# Designing an antibody Fv against a DUF4467 protein

The target is a DUF4467 domain-containing protein from Bacillaceae: MRFKPLVVLILSLSFLSACKDDYEKTKSIQKEKYDSAINQVIELENERLKSENKPEIKRNETGIVVYNKGELIWLLYYVDSKEVTATYQKENNKYVLLPAKEASDKIDEANEEYIENLGKK

The starting Fv, with heavy (H:) and light (L:) chains each numbered sequentially: VH: EVQLEESGPELVKPGASVKISCKASGYKEGKPSGNWLRQKPGQGLEWIGWVFIFFNFYNEKFKDKATLTADTSSSIVYMHLSSLTSDDNAVYFCTRTIRRRSSQYWGEGTLLTVSS VL: DILMTQTPLSLPVSLGDQASISCRSSQSDVFNFGNNHVEWYLQKPGQSPTLLIYKNENLHSGVPDRFSGSGSGTDFTLKISRVEAEDLGVYYCFQTGFFIQTFGAGTKLEVK

Predicted structure:
């Protein structure tokens, strides 16, 4: 009896901790899975921004969505306080910038698989 | 045809909490997602937030009031409202989105009355 | 946050009139280039809102073709070519081009 209330509390905390650990492992696996592709797309977008004489973006300050097992990668960032989006499609193990209309149509039918730096609670 | 069944009307006291459910039937997609909206008497629609499996997006106004969750096994989406006051008196709607068509399915609404 | 500003807030009409309702967004870039993720809803008294138009221009199934949506950038318009009694109610525009979604304040379509 003296030990049971503490054991129940410890077990409850251990259960909550185990659920959080599983979530963090899943997120880490998904990040590791798409890390190389995301970095490639960020580099491609920075090459484009440089050619337009615009500031470089940083991954940790860029909203990112990976769709359809890496087939589409969507970026959200800001230039002069204005929201900018760019969408890249995987073609033969490389990523190519999509025209905005085509990107929007494809995203409307795509499945989100990994999200980074967007409106989590 | 997709039908959304919300839990029934709620009459609660100030300071209480409530959990409203939204169950989809006739929907073949296996991943529950949904928007929650409210409409105060004689007023317009307000978007509360969106839930999809691992992702929640909230209207800043409601981030401390509402908690959205989903149960993938039963295709039910939930909204928990806390610290209720008469300012929370409203009809609360759930919606579901068909991503391919950008369509919305609507529940009939849940009337919440916080009595003084 | 993206504001959706509807005008007018009240629109008195005679049946058979043409009606036009405007919605302006505070940002255009959130609406992915080439597609405008603006929806229009009608709410009749005592009912849930019903979808009329999605992606700015597309009529939802079963909506009469007297309804049309148009616009681009920040300015969007819903038109009703000949108002019928069943069209009376409150119209809402709604943006879904970003993860944070926003309603307009509504336009009440009513008989003069």
């Amino acid at each position: 009896m003296r030990f049971k209330p503490l054991v129940v509390l410890i077990l409850s905390l251990s259960f909550l901790s185990a659920c959080k650990d599983d979530y963090e492992k899943t997120k880490s696996i998904q990040k590791e899975k798409y890390d190389s592709a995301i970095n490639q797309v960020i580099e491609l977008e920075n090459e484009r921004l440089k050619s337009e004489n615009k500031p470089e973006i940083k991954r940790n300050e860029t909203g990112i969505v990976v769709y359809n097992k890496g087939e589409l990668i969507w970026l959200l960032y800001y230039v002069d306080s204005k929201e900018v989006t760019a969408t890249y499609q995987k073609e033969n193990n490389k990523y190519v910038l999509l025209p905005a209309k085509e990107a929007s149509d494809k995203i409307d039918e795509a499945n989100e698989e990994y999200i980074e730096n967007l409106g989590k609670k | 045809e997709v039908q959304l069944e919300e839990s029934g009307p709620e009459l609660v006291k100030p300071g209480a909490s409530v959990k409203i459910s939204c169950k989809a039937s006739g929907y073949k997609e296996g991943k529950p997602s949904g928007n929650w909206l409210r409409q105060k008497p004689g007023q317009g629609l307000e978007w509360i937030g969106w839930v999809f499996i691992f992702f929640n997006f909230y209207n800043e106004k409601f981030k401390d009031k509402a908690t959205l969750t989903a149960d993938t096994s039963s295709s039910i989406v939930y909204m928990h409202l806390s610290s209720l006051t008469s300012d929370d008196n409203a009809v609360y709607f759930c919606t579901r989105t068909i991503r391919r068509r950008s369509s919305q399915y609507w529940g009939e609404g849940t009337l919440l009355t916080v009595s003084s | 946050d993206i504001l959706m500003t509807q005008t007018p807030l009240s629109l008195p009409v005679s049946l058979g009139d043409q009606a036009s309702i405007s919605c302006r967004s505070s940002q255009s870039d959130v609406f992915n280039f080439g597609n405008n993720h603006v929806e229009w809803y009608l709410q009749k008294p005592g009912q849930s809102p019903t979808l009329l138009i999605y992606k700015n221009e597309n009529l939802h199934s079963g909506v009469p073709d007297r309804f049309s949506g148009s616009g681009s950038g920040t300015d969007f318009t819903l038109k009703i070519s000949r108002v019928e009694a069943e069209d009376l109610g409150v119209y809402y525009c709604f943006q879904t081009g970003f993860f944070i979604q926003t309603f307009g304040a509504g336009t009440k379509l009513e008989v003069k």

All structures and effects here come from computation, not from experiment.

## CDR-L1, CDR-L3 and CDR-H2

The first candidate, L:D29S with L:G34T in CDR-L1, is predicted to be neutral. L:Ser29 grazes the target's Glu83 (unprefixed residues are always the target's), which L:Asp29 did not steadily reach. L:Thr34 swaps the glycine's faint contact with Lys101 for one with Ser104, and L:Phe98 comes off Glu83. The starting design remains the parent.

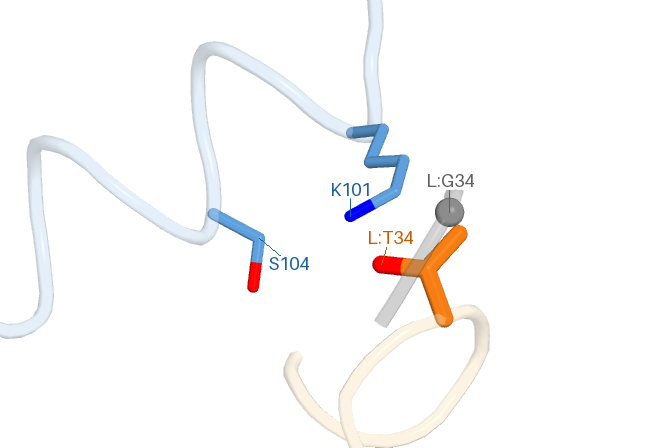
L:G34T near Lys101 and Ser104, with the old side chain gray, the new one orange and target residues blue. Dashes in these pictures mark polar contacts in a single prediction; the description keeps to bonds found in a majority of the models.

H:F54L in CDR-H2 plus L:F99Y in CDR-L3 leaves predicted binding about the same. H:Leu54 keeps the phenylalanine's contact with Tyr23 and adds Thr26. L:Tyr99 stays against Val65 and Leu118 and hydrogen bonds to Tyr67 and Glu112, but leaves Trp74. The polar gains may simply offset lost aromatic packing.

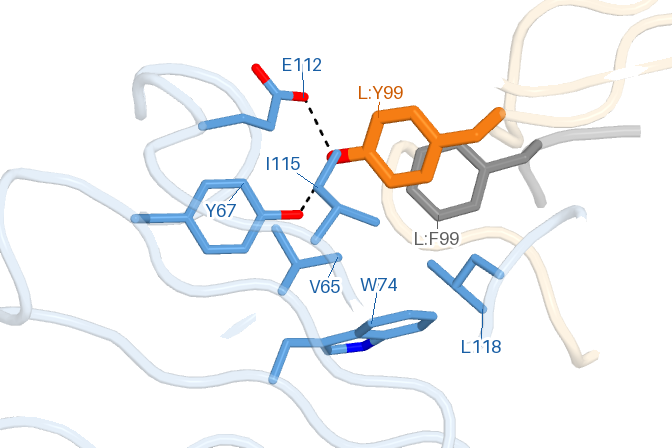
L:F99Y among Val65, Tyr67, Trp74, Glu112 and Leu118.

Combining H:F57L and H:Y58F in CDR-H2 with H:R99K in CDR-H3 is also predicted to be neutral. H:Leu57 holds Leu118 but gives up Gly119, and H:Phe58 lies against Lys121 as the tyrosine did. H:Lys99 forms a salt bridge with Glu109, which the arginine only brushed. H:Phe52 gains Ile115 and H:Arg100 a backbone hydrogen bond to Asp108, all without net benefit.

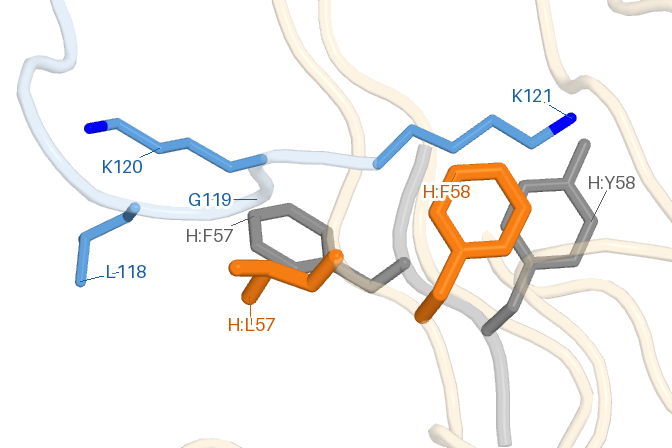
H:F57L and H:Y58F beside Leu118, Gly119 and Lys121.

With L:F33Y and L:G34V, predicted binding hardly moves. L:Tyr33 adds Thr85 to the existing Ala100 contact, and L:Val34 reaches Trp74, while L:Asn35 loses its hydrogen bond to Asp105. Position L:34 seems to have room for a branched side chain.

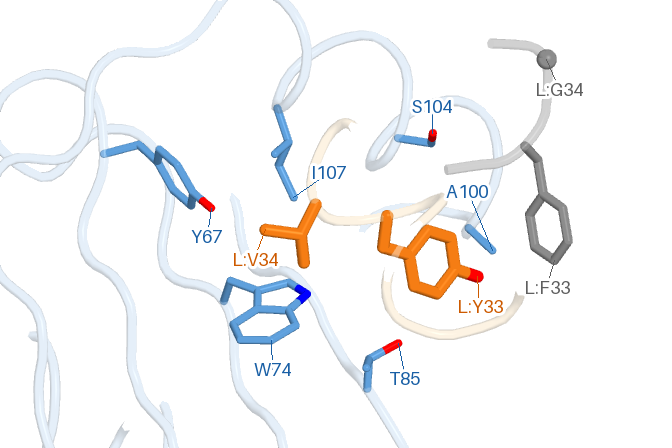
L:F33Y and L:G34V near Trp74, Thr85 and Ala100, with the old binder overlaid on the new pose.

L:F33D with L:F98N is predicted to have little effect. The pose shifts, and L:Asp33 hydrogen bonds to Ser104 in place of the ring's packing against Ala100. L:Asn98 loses Glu83, and the bond from L:Asn35 to Asp105 goes again. Neither phenylalanine appears essential.

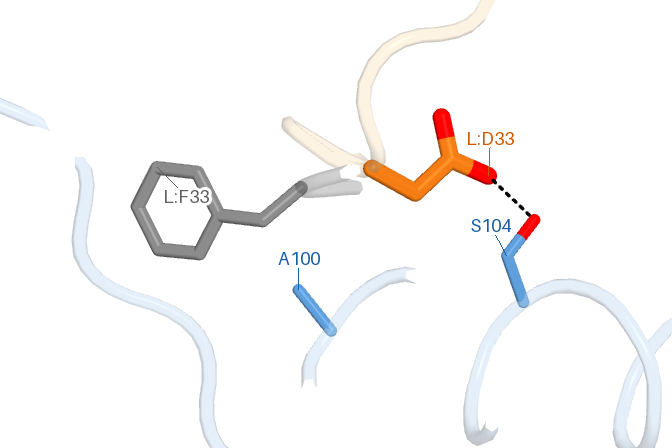
L:F33D beside Ala100 and Ser104.

The CDR-H2 pair H:F54W and H:Y58T makes no real difference to predicted binding. In a shifted pose, the larger H:Trp54 spans the helical residues Tyr23 and Lys27 and makes a backbone hydrogen bond with Tyr23. The short H:Thr58 no longer reaches Lys121, and framework H:Ala66 loses its backbone bond there, so gains and losses may cancel.

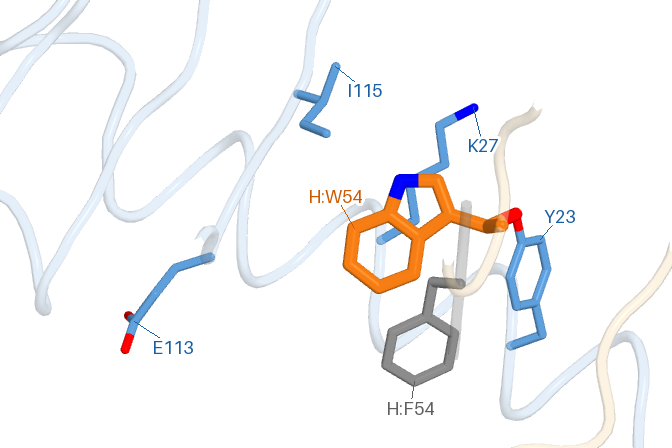
H:F54W with Tyr23, Lys27, Glu113 and Ile115.

H:N56A, L:G34A and L:N35D together are predicted to diminish binding. The candidate cannot be placed reliably on the target, so its contacts are unknown. In the parent, H:Asn56 and L:Gly34 make only glancing contacts, whereas L:Asn35 hydrogen bonds to Ser104 and Asp105. Aspartate lacks the amide donor and would face a like charge on Asp105. Since L:34 has tolerated larger residues, repulsion at L:35 is the likeliest cause, though it is not tested alone.

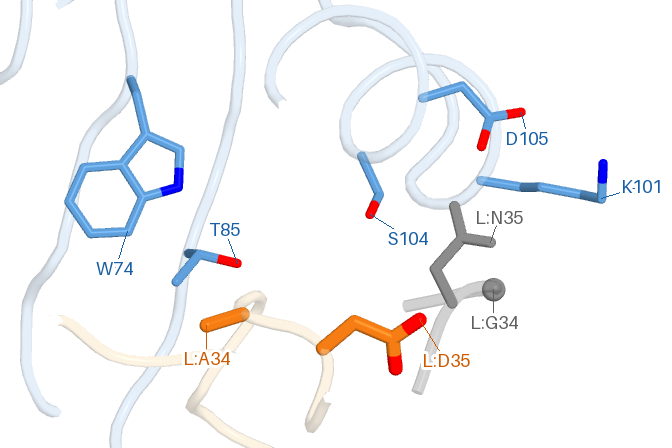
L:N35D and L:G34A near Lys101, Ser104 and Asp105, with the variant overlaid on the parent's pose.

## CDR-H3, CDR-H1 and the light-chain loops

H:R99N with L:V30A is predicted to be neutral. H:Arg99 only skimmed Asp108 and Glu109, and L:Val30 only skimmed Glu83, so little is probably lost when the smaller replacements make no stable contact. H:Phe52 picks up Ile115, while L:Asn35 releases Asp105 and L:Phe98 releases Glu83.

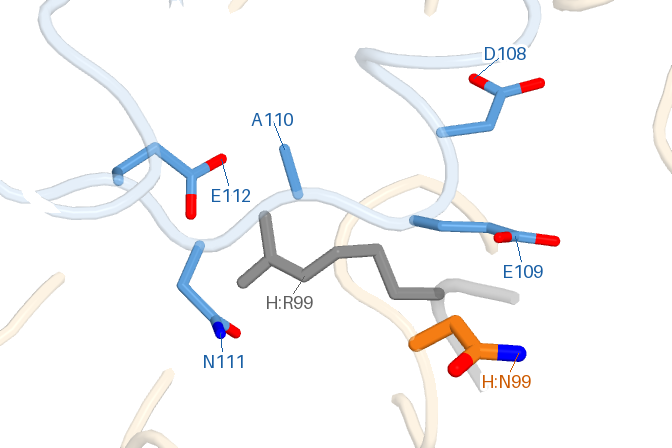
H:R99N beside Asp108, Glu109 and Asn111.

H:G30E in CDR-H1 with L:F98H is predicted to boost binding. Position H:30 has no lasting target contact before or after, but neighboring H:Lys31 now forms a salt bridge with Glu113. L:His98 touches Glu83 more lightly than the phenylalanine did, and L:Val30 settles against Trp74. Glutamate may reshape its loop, and a polar ring may suit an acidic neighbor, but the two effects cannot be separated. This candidate becomes the parent.

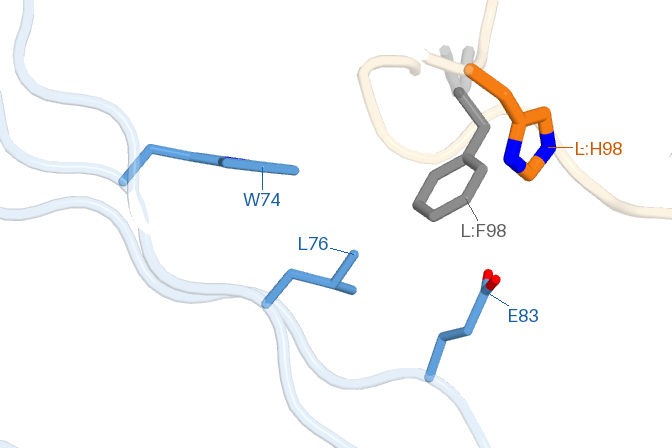
L:F98H with Trp74, Leu76 and Glu83.

On this parent, L:F31L with L:F33Y leaves predicted binding essentially unchanged. L:Leu31 keeps Trp74 and L:Tyr33 keeps Ala100, but both lose backbone hydrogen bonds to Ser104, and L:33 also stops packing there. L:Val30 leaves Trp74. A regained bond from L:Asn35 to Ser104 may compensate.

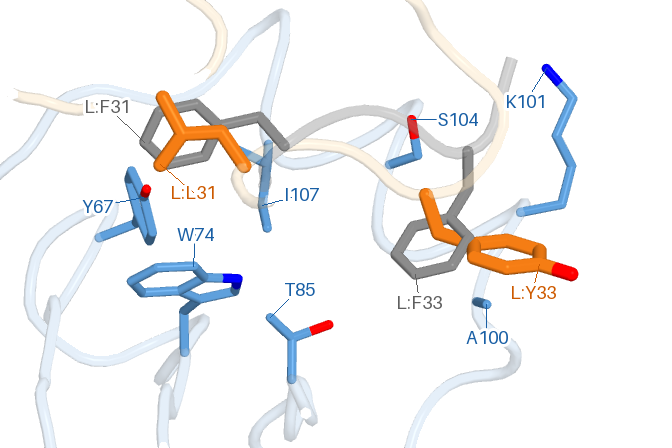
L:F31L and L:F33Y near Trp74, Ala100 and Ser104.

For H:V51N in CDR-H2 with H:R99K, the prediction is again neutral. H:Asn51 drops the valine's marginal contact with Tyr23, and H:Lys99 drops the hydrogen bond that the arginine makes to Asn111 in this parent. Both interactions look dispensable.

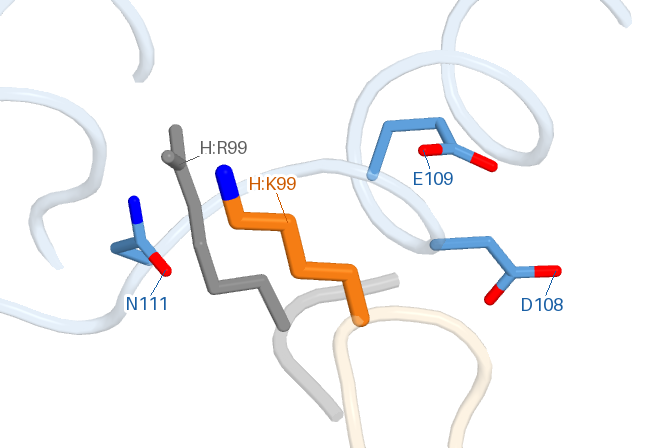
H:R99K near Asp108, Glu109 and Asn111, with the old binder overlaid on the new pose.

Predicted binding is stronger when H:R99K is paired with L:G97I in CDR-L3. Neither new side chain holds a target contact, and the Asn111 bond is gone. The pose shifts, however, and L:Phe31 adds packing against Thr85, Ser104 and Ile107. It loses its backbone bond to Ser104, while L:Val30 leaves Trp74 and L:His37 leaves Asp108.

H:R99K has appeared in two neutral candidates, so L:G97I may be responsible, perhaps by restricting a flexible loop, although it is not isolated. Both changes enter the new parent.

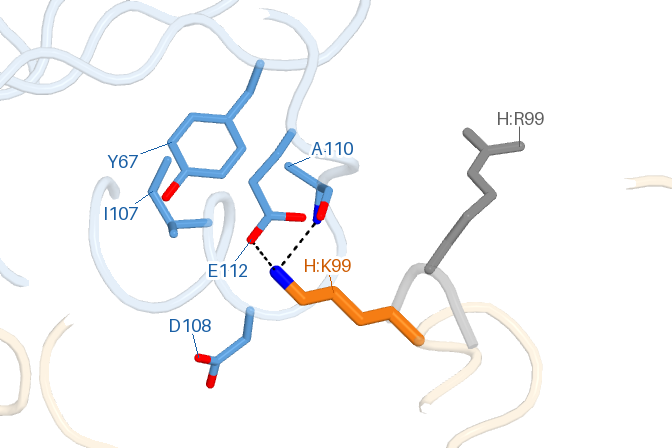
H:R99K near Ile107, Asp108 and Glu112, with the old binder overlaid on the new pose.

## The hydrophobic contacts of CDR-H2 and the light chain

H:F54L, H:F57N and L:F31V together are predicted to be strongly deleterious. In the parent, L:Phe31 lies among Trp74, Thr85, Ala103, Ser104 and Ile107, whereas L:Val31 merely grazes Ala100 in a shifted pose. H:Leu54 loses the ring's contacts with Thr26, Lys27 and Gln30. H:Asn57 stays on Leu118 and Gly119 and hydrogen bonds to their backbone, but loses Ile115.

Contacts with Lys121 and the bond from L:Asn32 to Ser104 also go, and new packing by H:Trp50, H:Phe52 and L:Phe33 does not make up the loss. Leucine was tolerated at each of these three positions in earlier parents, so the trouble may be valine's short reach, asparagine's polarity, or shedding three rings at once.

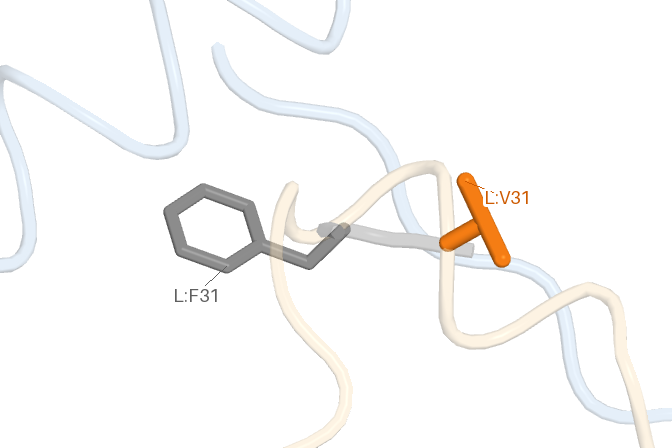
L:F31V with the old binder overlaid on the new pose and no target residue close enough to be drawn.

With H:N56T, H:F57L and the CDR-L3 change L:I100R, predicted binding is much stronger. H:Thr56 gives up faint contacts with Gly119 and Lys120, and H:Leu57 keeps Leu118 while leaving Ile115 and Gly119. L:Arg100 just reaches Gly119, where the isoleucine had no stable contact.

Around them, H:Phe52 takes over Ile115, H:Phe55 trades Tyr114 for Leu118, and H:Lys31 packs against Glu113, while H:Tyr58 and H:Ala66 release Lys121. CDR-H2 may be seating better, but these contacts do not explain so large a gain, and H:F57L was earlier part of a neutral candidate. All three changes are kept.

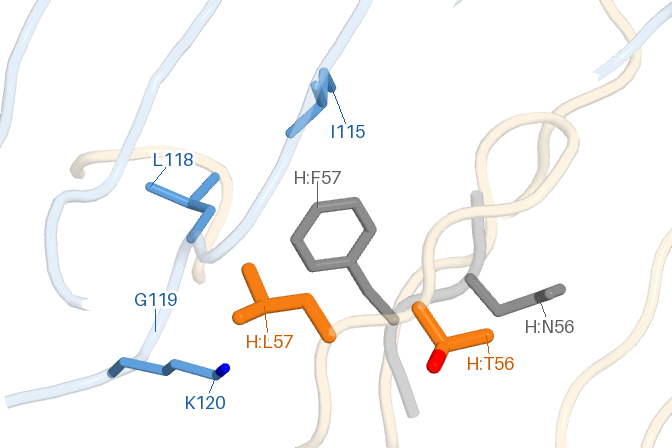
H:N56T and H:F57L beside Ile115, Leu118, Gly119 and Lys120.

## What the target wants

That candidate is the best overall, carrying H:G30E, H:N56T, H:F57L, H:R99K, L:G97I, L:F98H and L:I100R. Its predicted binding is far stronger than the start's, with moderate confidence in the modelled interface.

Its sequence is: VH: EVQLEESGPELVKPGASVKISCKASGYKEEKPSGNWLRQKPGQGLEWIGWVFIFFTLYNEKFKDKATLTADTSSSIVYMHLSSLTSDDNAVYFCTRTIKRRSSQYWGEGTLLTVSS VL: DILMTQTPLSLPVSLGDQASISCRSSQSDVFNFGNNHVEWYLQKPGQSPTLLIYKNENLHSGVPDRFSGSGSGTDFTLKISRVEAEDLGVYYCFQTIHFRQTFGAGTKLEVK

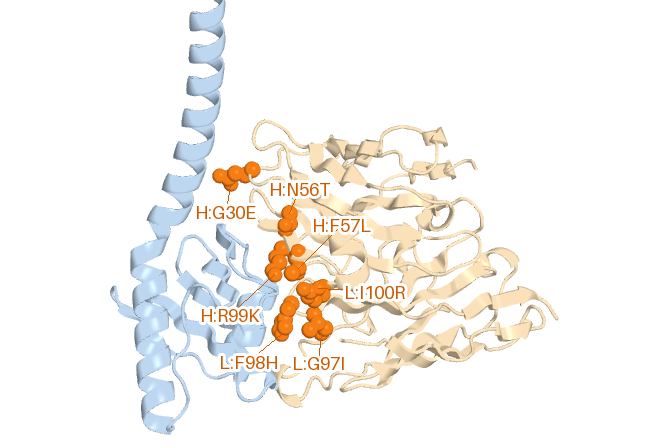
The final complex, with the target pale blue, the binder pale orange and side chains that differ from the start as orange spheres.

The predictions favor hydrophobic cover over Ile115 and Leu118, supplied by H:Trp50, H:Phe52, H:Phe55 and H:Leu57, with L:Phe99 bridging Val65, Glu112 and Leu118. H:Phe54 rests on Tyr23 and Lys27, and L:Phe33 on Ala100 and Lys101, though both positions accept some variation.

The target's acidic residues are matched by positive charges or hydrogen bond donors. In the final model, H:Lys31 pairs with Glu113, H:Lys99 with Glu112 and L:Lys55 with Asp108. L:His98 bonds to Glu83 while lying against Trp74 and Leu76. L:Asn32 and L:Asn35 hold Ser104, and L:Asn35 also holds Asp105.

On the evidence of combined changes, the predictions argue against an acid at L:35 and against shrinking L:31, H:54 and H:57 together. Contact with Lys121 appears optional, and extra contacts often bring no predicted gain. Every improvement includes a position with little or no direct contact, so the residues that shape the loops also deserve attention.